Student: The target is a cytochrome P460 domain-containing protein from Geobacteraceae: MKKAVSILTIATLCGAAGAAYAAEQGSLPRNYEKWEKSKARIITDKKSMFYGIHYIYVNKKAMPTYKNGGANYPAGSRFVAVNYSIKEEGGKQVPGKKTMIVVMQRDKKQPETGGWRFVGFTPDGKPSGLDGKRDCFGCHEKDAKERGFVLSRYADFK

The starting binder is this nanobody: AVQLQASGGGFVQPGGSLRLSCAASGFTIPLLSIGWFRQAPGKEREFVSAILLFLGRTYYADSVKGRFTISRDNSKNTVYLQMNSLRAEDTATYYCAAAEIFSKDDLSSYDYWGQGTQVTVSS

Backbone model:
């Protein structure tokens, strides 16, 4: 049984290894773009790491708690935040290229981050190297503890 | 126009130290990452180190861990690479690059490139 783990590690160097590896480390949900999507939030403060055009996607499992302003999110709850650069076209600010993707996933095995796993991705879906506890949770704990650590509010969503 | 100016290269003996600087100017949108890459003659450009500008998180290639340190000044417009315990294999042209995304070692993620500065380690 323990020896099979070593064989599986060797066997995962083939093409199938990519899918299994991504599942173990947390992956960008493939269909998040079909979830409920927020209106754009334009952040023009150049001192903010969130400078740009910001969208939030909320999956079906999270939406009832999110709408009610509750704190007890069920298993399977996920949020995806996507940031774009700002492009000027015809006097309007429109999304340029993606700059950041962050996923919040309900994970009771993460008590140090409030029962959420925070994972950052590059625009092409690779891990960006962000650390959920160091880089993400502090603001969520400070400003959203009473809302189950979810910073965005449904009142600002649509 | 975004400009990156790399400086601080030179000739040094094995075991010596150099400090490279990368000064960024002319950007109108925030830069999220600065990285150092190097290229020896006849070789592909390779990752050396990166820093996430707002977060301060740093990354290093395995070949330089413990010897090189990336840091930034308070303005976040200048990034430094302190190179200690230099070896002949560190001889290369060193390039700084900047990205509008958080990025680590992926060359294609870096939008802007400096002119490079030569580092030569020879006894």
């Amino acid at each position: 049984m323990k020896k099979a783990v070593s064989i599986l590690t060797i066997a995962t160097l083939c093409g199938a290894a990519g899918a299994a590896y991504a599942a173990e480390q947390g992956s960008l949900p493939r269909n998040y773009e079909k979830w409920e999507k927020s209106k754009a939030r334009i952040i023009t403060d150049k001192k903010s790491m969130f400078y740009g055009i910001h969208y939030i996607y909320v999956n079906k499992k999270a939406m009832p708690t999110y709408k009610n302003g509750g704190a007890n999110y069920p298993a399977g709850s996920r949020f995806v935040a996507v940031n774009y650069s700002i492009k000027e076209e015809g006097g309007k600010q429109v999304p340029g290229k993606k700059t950041m993707i962050v996923v919040m996933q309900r994970d009771k095995k993460q008590p140090e981050t409030g029962g959420w796993r925070f994972v950052g991705f590059t625009p092409d879906g690779k891990p960006s190297g962000l650390d959920g506890k160091r880089d993400c949770f502090g603001c969520h704990e400070k400003d959203a503890k009473e809302r189950g650590f979810v910073l965005s509010r449904y009142a600002d969503f649509k | 126009a975004v400009q990156l100016q790399a400086s601080g290269g030179g000739f040094v003996q094995p075991g010596g130290s150099l400090r490279l600087s990368c000064a960024a100017s002319g950007f109108t949108i925030p830069l999220l990452s600065i990285g150092w890459f190097r290229q020896a003659p006849g070789k592909e450009r390779e990752f050396v180190s990166a820093i996430l500008l707002f977060l301060g998180r740093t990354y290093y290639a395995d070949s330089v861990k413990g010897r090189f340190t990336i840091s930034r000044d308070n303005s976040k417009n200048t990034v430094y690479l302190q190179m200690n315990s230099l070896r002949a294999e560190d001889t290369a042209t060193y390039y700084c690059a900047a990205a509008e995304i958080f990025s680590k070692d992926d060359l294609s993620s870096y939008d802007y490139w400096g002119q490079g500065t030569q580092v030569t380690v020879s006894s």

Where do they meet?

Tutor: The site combines target strand residues K97, T99 and M100 with loops around K46 to Y51 and P123 to D135, mixing nonpolar patches with charged side chains. The binder's CDR1 lies against target K46 and Y51, CDR2 reaches from target M49 to D135, and CDR3 covers the strand residues. Numbering runs sequentially along each chain, with no antibody scheme. All structures and outcomes here are computed, not measured.

Student: With that design as the baseline, the first round makes three binder swaps: I29T, F54R and D106G. What happens?

Tutor: Predicted binding is reduced. In the baseline, I29 rests on target Y51, F54 covers target K47, S48 and M49, and D106 pairs with target K126 while sitting near the like-charged D124. The variant has no reliable placement. Arginine may be unwelcome beside a lysine-bearing loop, but no single swap can be blamed.

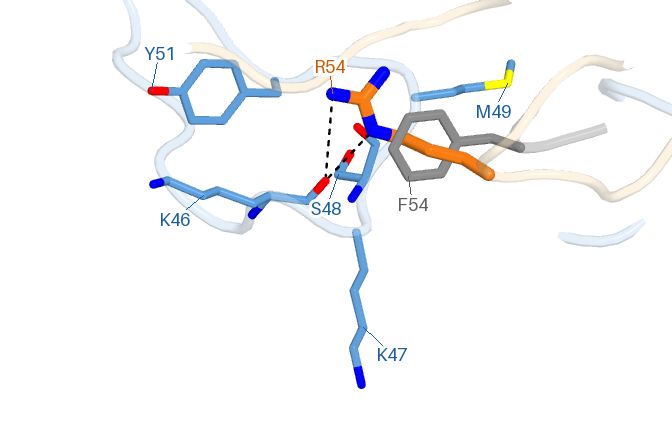
F54R beside target K47, S48 and M49, with the old side chain gray, the new one orange and target residues blue. Throughout, dashed lines are the polar contacts of just the one model drawn; the text goes by what most predictions agree on, which may be fewer bonds.

Student: What about L55K with E100Y?

Tutor: This is expected to be a weaker binder. L55 in CDR2 ordinarily lies against target M49 and D135, and E100 in CDR3 forms a salt bridge with target K97. The new contacts are uncertain, though charging a nonpolar contact and removing an acid could each carry a cost.

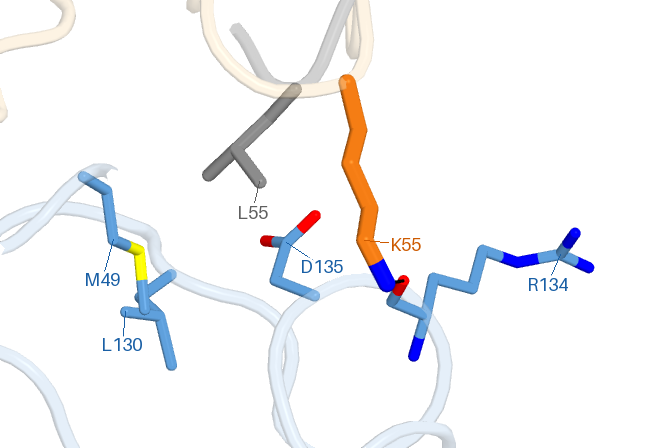
L55K near target M49, L130, R134 and D135.

Student: How does R57L in CDR2 fare?

Tutor: Predicted binding is improved, and this becomes the baseline. R57 forms salt bridges with target D131 and D135 but also sits against the positive R134. Leucine instead settles on target G129, and the binder shifts: I101 gains target K97, while K104 meets target T122 and hydrogen-bonds to the backbone of target P127. Less repulsion and better CDR3 seating plausibly outweigh the lost bridges.

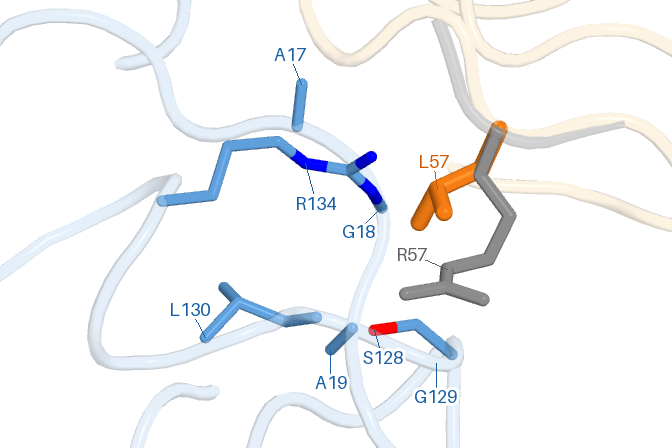
R57L near target S128, G129 and R134, with the old binder laid onto the new pose.

Student: And L52G, in the same loop?

Tutor: It is predicted to be very harmful. L52 only grazes target S128, so direct contact does not explain why the variant lacks a dependable pose. Leucine may support the shape of CDR2, which flexible glycine would loosen.

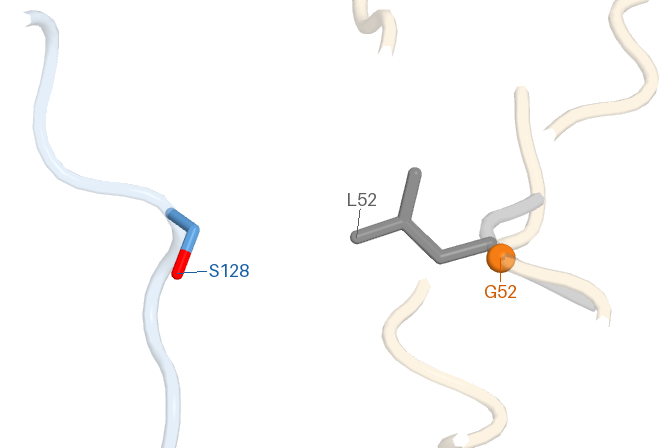
L52G beside target S128.

Student: What does F54M do?

Tutor: Predicted binding is weaker. Methionine keeps target K47 and M49 but misses S48. Elsewhere, binder L32 gains target T99, while I29 loses target Y51 and F102 loses target T122. A flat ring seems to fit this loop better than a flexible chain.

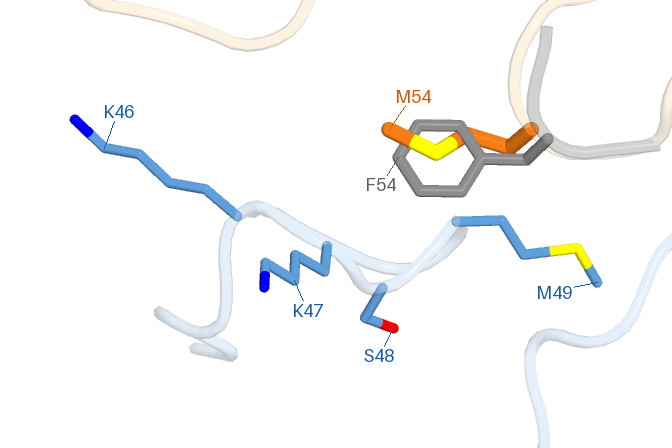
F54M against target K46, K47, S48 and M49.

Student: Next is D111W, in CDR3.

Tutor: Predicted binding is sharply reduced. D111 forms a salt bridge with target K97, and with tryptophan there no convincing complex emerges. That suggests the charge pair matters, although the added bulk could also hurt.

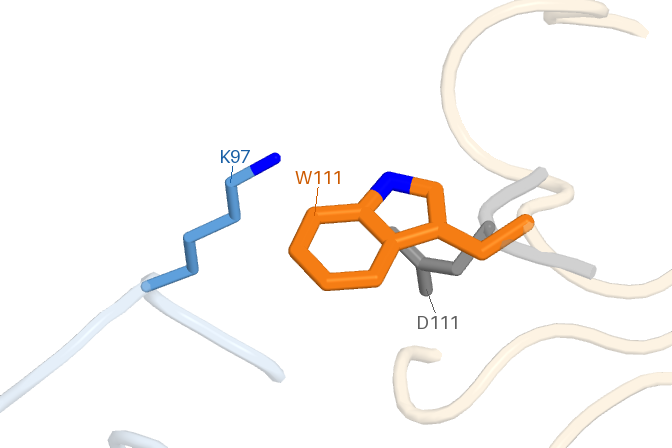
D111W beside target K97.

Student: How about I29S, I101T and F102Q together?

Tutor: The combination is predicted to be helpful, and all three enter the baseline. S29 only brushes target Y51, where isoleucine made fuller contact. T101 keeps target K97 and T99 but gives up P123. Q102 retains the backbone hydrogen bond to target T99 and the contact with M100, losing T122. These thinner contacts do not explain the gain. Polar side chains may suit a partly exposed surface, but the credit belongs to the set.

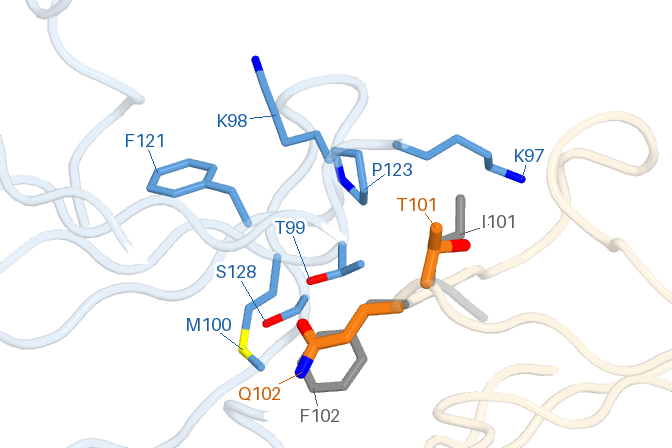
F102Q and I101T near target K97, T99, M100 and P123.

Student: What happens with F54W?

Tutor: It is expected to be a weaker binder. Tryptophan touches target K47, S48 and M49 just as phenylalanine does, so the contacts offer no clear cause. Taken with methionine, it suggests a preference for phenylalanine's particular size and shape.

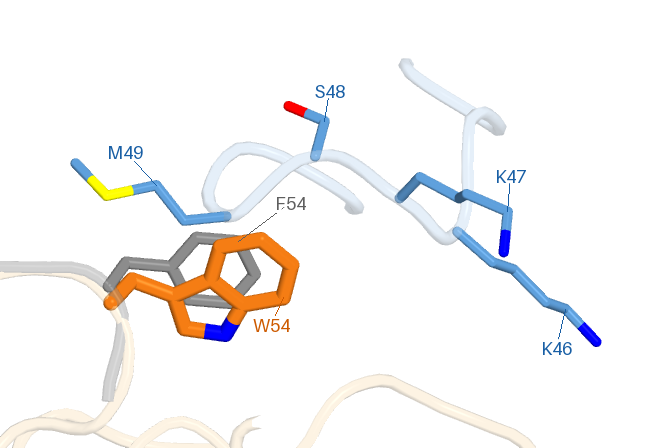
F54W against target K46, K47, S48 and M49.

Student: And S109E, in CDR3?

Tutor: Predicted binding is reduced. Serine lies at the fringe of target K97, whereas glutamate ends up near target D124, another negative charge. Binder T101 picks up target P123, but that evidently does not compensate.

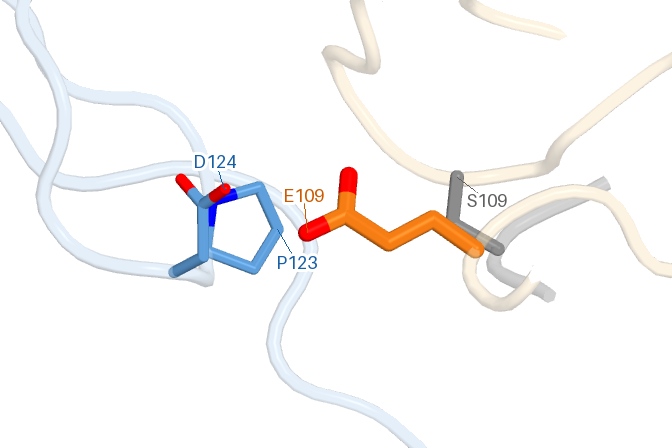
S109E near target P123 and D124.

Student: What about the shorter acid, S109D?

Tutor: That is also predicted to be harmful. Aspartate skims target K97 much as serine does, without forming a salt bridge. Repulsion from target D124 appears only with glutamate, so it cannot account for both rounds. This position may simply prefer a small, neutral residue.

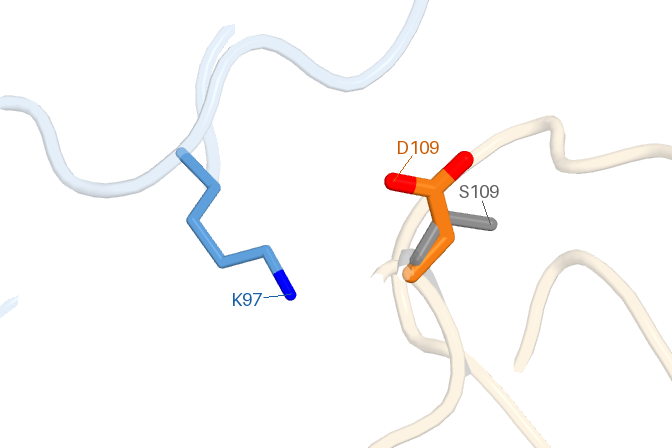
S109D beside target K97.

Student: The next round combines L52R, L57V and T101N.

Tutor: Predicted binding is much weaker. In the baseline, L52 has no consistent target partner, L57 rests on target G129, and T101 lies against target K97 and T99. The variant cannot be placed with confidence. Arginine might disturb CDR2, or the other swaps might spoil close fits, but their effects cannot be separated.

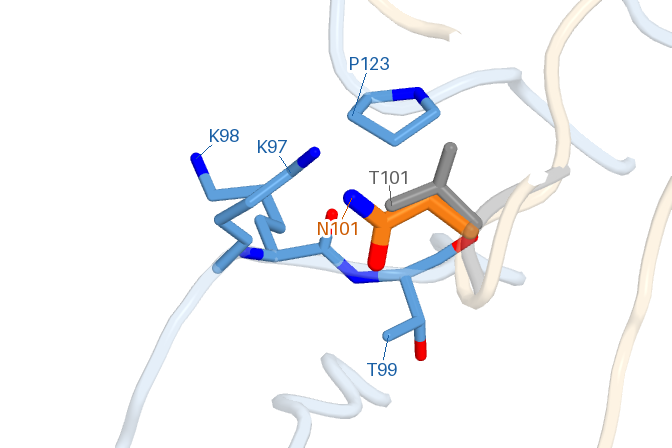
T101N near target K97, T99 and P123, with the variant laid onto the earlier design's pose.

Student: What do L55D, T101L and D111T give?

Tutor: Together they are predicted to be very harmful. They alter the binder's contacts with target M49 and D135, with T99, and with K97, leaving no trustworthy pose. Aspartate at 55 could repel target D135, and threonine at 111 cannot preserve the salt bridge to target K97.

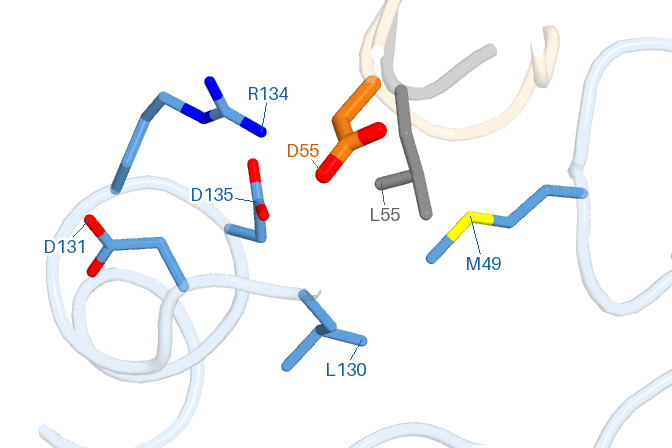
L55D near target M49, D131 and D135, with the variant laid onto the earlier design's pose.

Student: And P30E with L55E?

Tutor: Predicted binding is greatly reduced. P30 in CDR1 normally nestles against target K46 and Y51, and L55 against target M49 and D135. Where the glutamates would sit is unresolved. Every charged replacement at 55 accompanies a loss, which suggests a nonpolar preference, though none appears on its own.

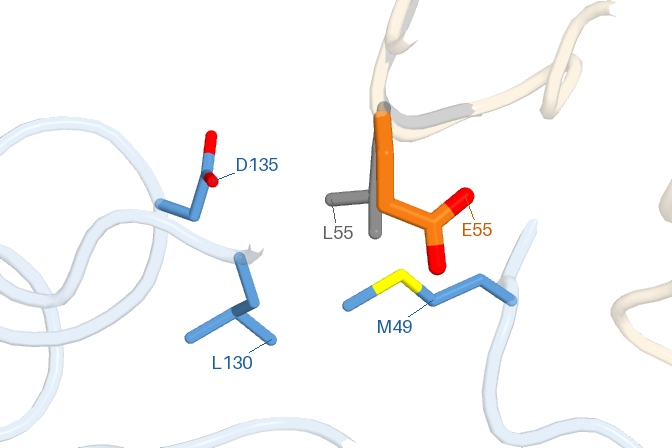
L55E near target M49, L130 and D135, with the variant laid onto the earlier design's pose.

Student: What does T101Y do by itself?

Tutor: This is expected to be a far weaker binder. Threonine fits against target K97 and T99, while the tyrosine variant finds no credible binding arrangement. The large ring probably lacks room where CDR3 runs close to the target strand.

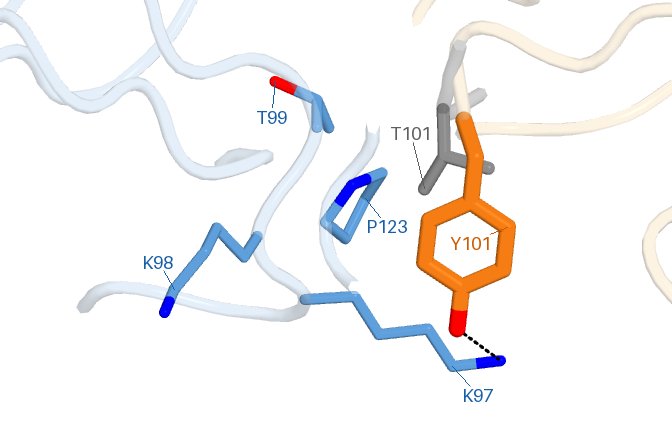
T101Y near target K97, K98, T99 and P123.

Student: How about I34M with S103A?

Tutor: Predicted binding is stronger, so both join the baseline. Position 34 in CDR1 has no lasting target contact before or after. S103 has none either, while alanine lightly meets target T122. Nearby, binder D105 gains a salt bridge with target K126. The benefit may come indirectly through loop positioning, and either swap could be responsible.

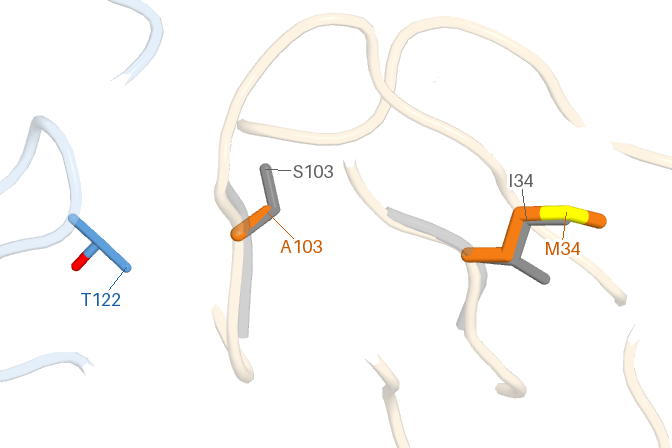
S103A and I34M, shown with target T122.

Student: Next come F54S, Y59R and T101V.

Tutor: The trio is predicted to be strongly harmful. It removes F54's ring from target K47, S48 and M49, and replaces Y59, which leans on target S128 and hydrogen-bonds to its backbone. Valine resembles threonine in shape but lacks its hydroxyl beside target K97 and T99. With no reliable model of the complex, the two missing aromatics are only likely suspects.

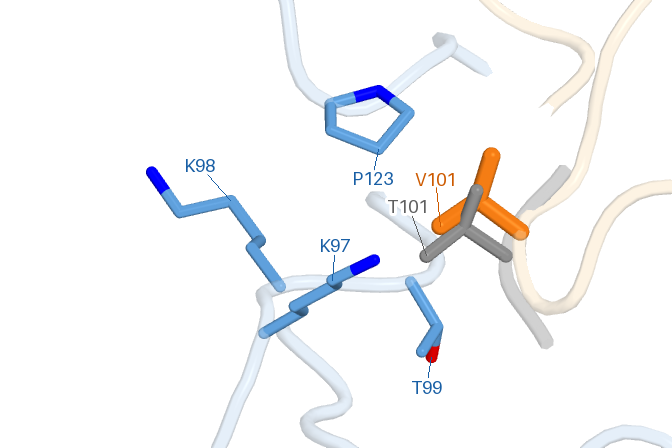
T101V near target K97, K98, T99 and P123.

Student: What if T101Y comes with E100T?

Tutor: Predicted binding is reduced. The binder adopts a different pose, with Y101 on target K46 and K47 instead of K97 and T99. Position 100 trades a glancing contact with target T99 for one with K47. This fits the idea that tyrosine is hard to accommodate beside the strand.

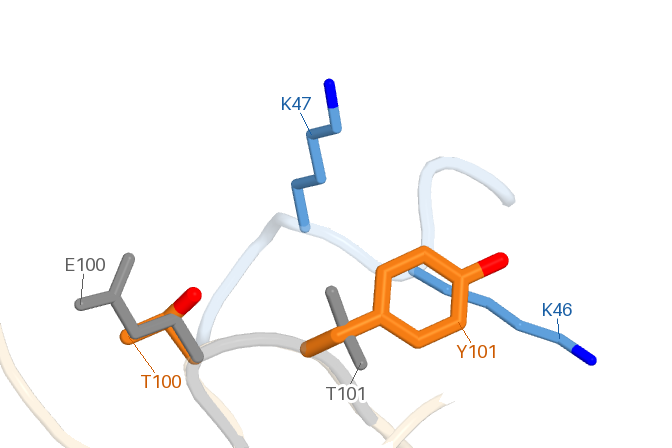
T101Y and E100T near target K46 and K47, with the old binder laid onto the new pose.

Student: And Q102H with K104G?

Tutor: Predicted binding is far weaker. Histidine preserves glutamine's backbone hydrogen bond to target T99 and its contact with M100. Glycine, however, loses K104's hold on target T122 and the P127 backbone, and binder Y59 no longer packs against target S128. The contacts point toward K104G, though this round does not isolate it.

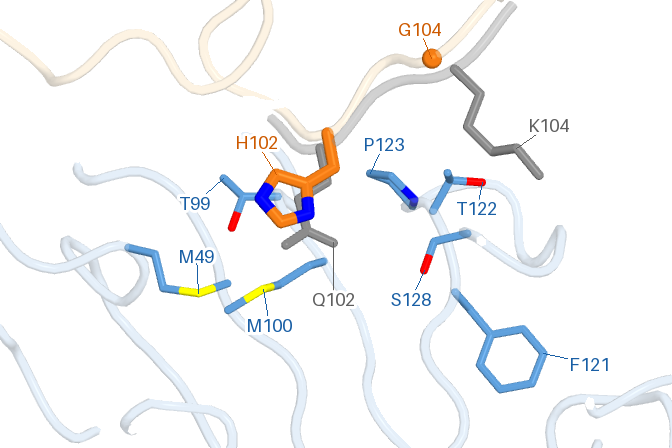
Q102H and K104G near target T99, M100, T122 and S128.

Student: Which design comes out best overall?

Tutor: The one carrying I29S, I34M, R57L, I101T, F102Q and S103A: AVQLQASGGGFVQPGGSLRLSCAASGFTSPLLSMGWFRQAPGKEREFVSAILLFLGLTYYADSVKGRFTISRDNSKNTVYLQMNSLRAEDTATYYCAAAETQAKDDLSSYDYWGQGTQVTVSS

It is expected to be a much stronger binder than the start, with moderate confidence in its modelled interface.

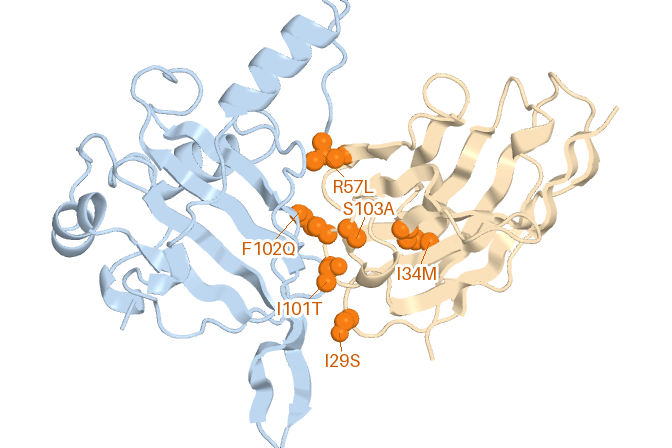
The whole final complex, with the target pale blue, the binder pale orange and side chains that differ from the start as orange spheres.

Student: So what does this target want from a binder?

Tutor: The predictions favor nonpolar packing on the target's loops: proline at binder position 30 against target K46 and Y51, phenylalanine at 54 across target K47 to M49, and leucines at 55 and 57 against target M49 and G129 respectively. Tyrosine at 59 adds a hydrogen bond to the backbone of target S128.

In CDR3 they favor a compact residue such as threonine at 101, backbone pairing between 102 and target T99, lysine at 104 reaching target T122 and P127, and acids at 105 and 111 facing target K126 and K97. Single swaps give the clearest support at 52, 54, 57, 101, 109 and 111, while the other preferences rest on contacts and combined changes.

They argue against glycine at 52, methionine or tryptophan at 54, a bulky ring at 101 or 111, acids at 109 and, less certainly, any charge at 55. On this mixed surface, a charged side chain seems most useful where it has an opposite partner and no like charge beside it.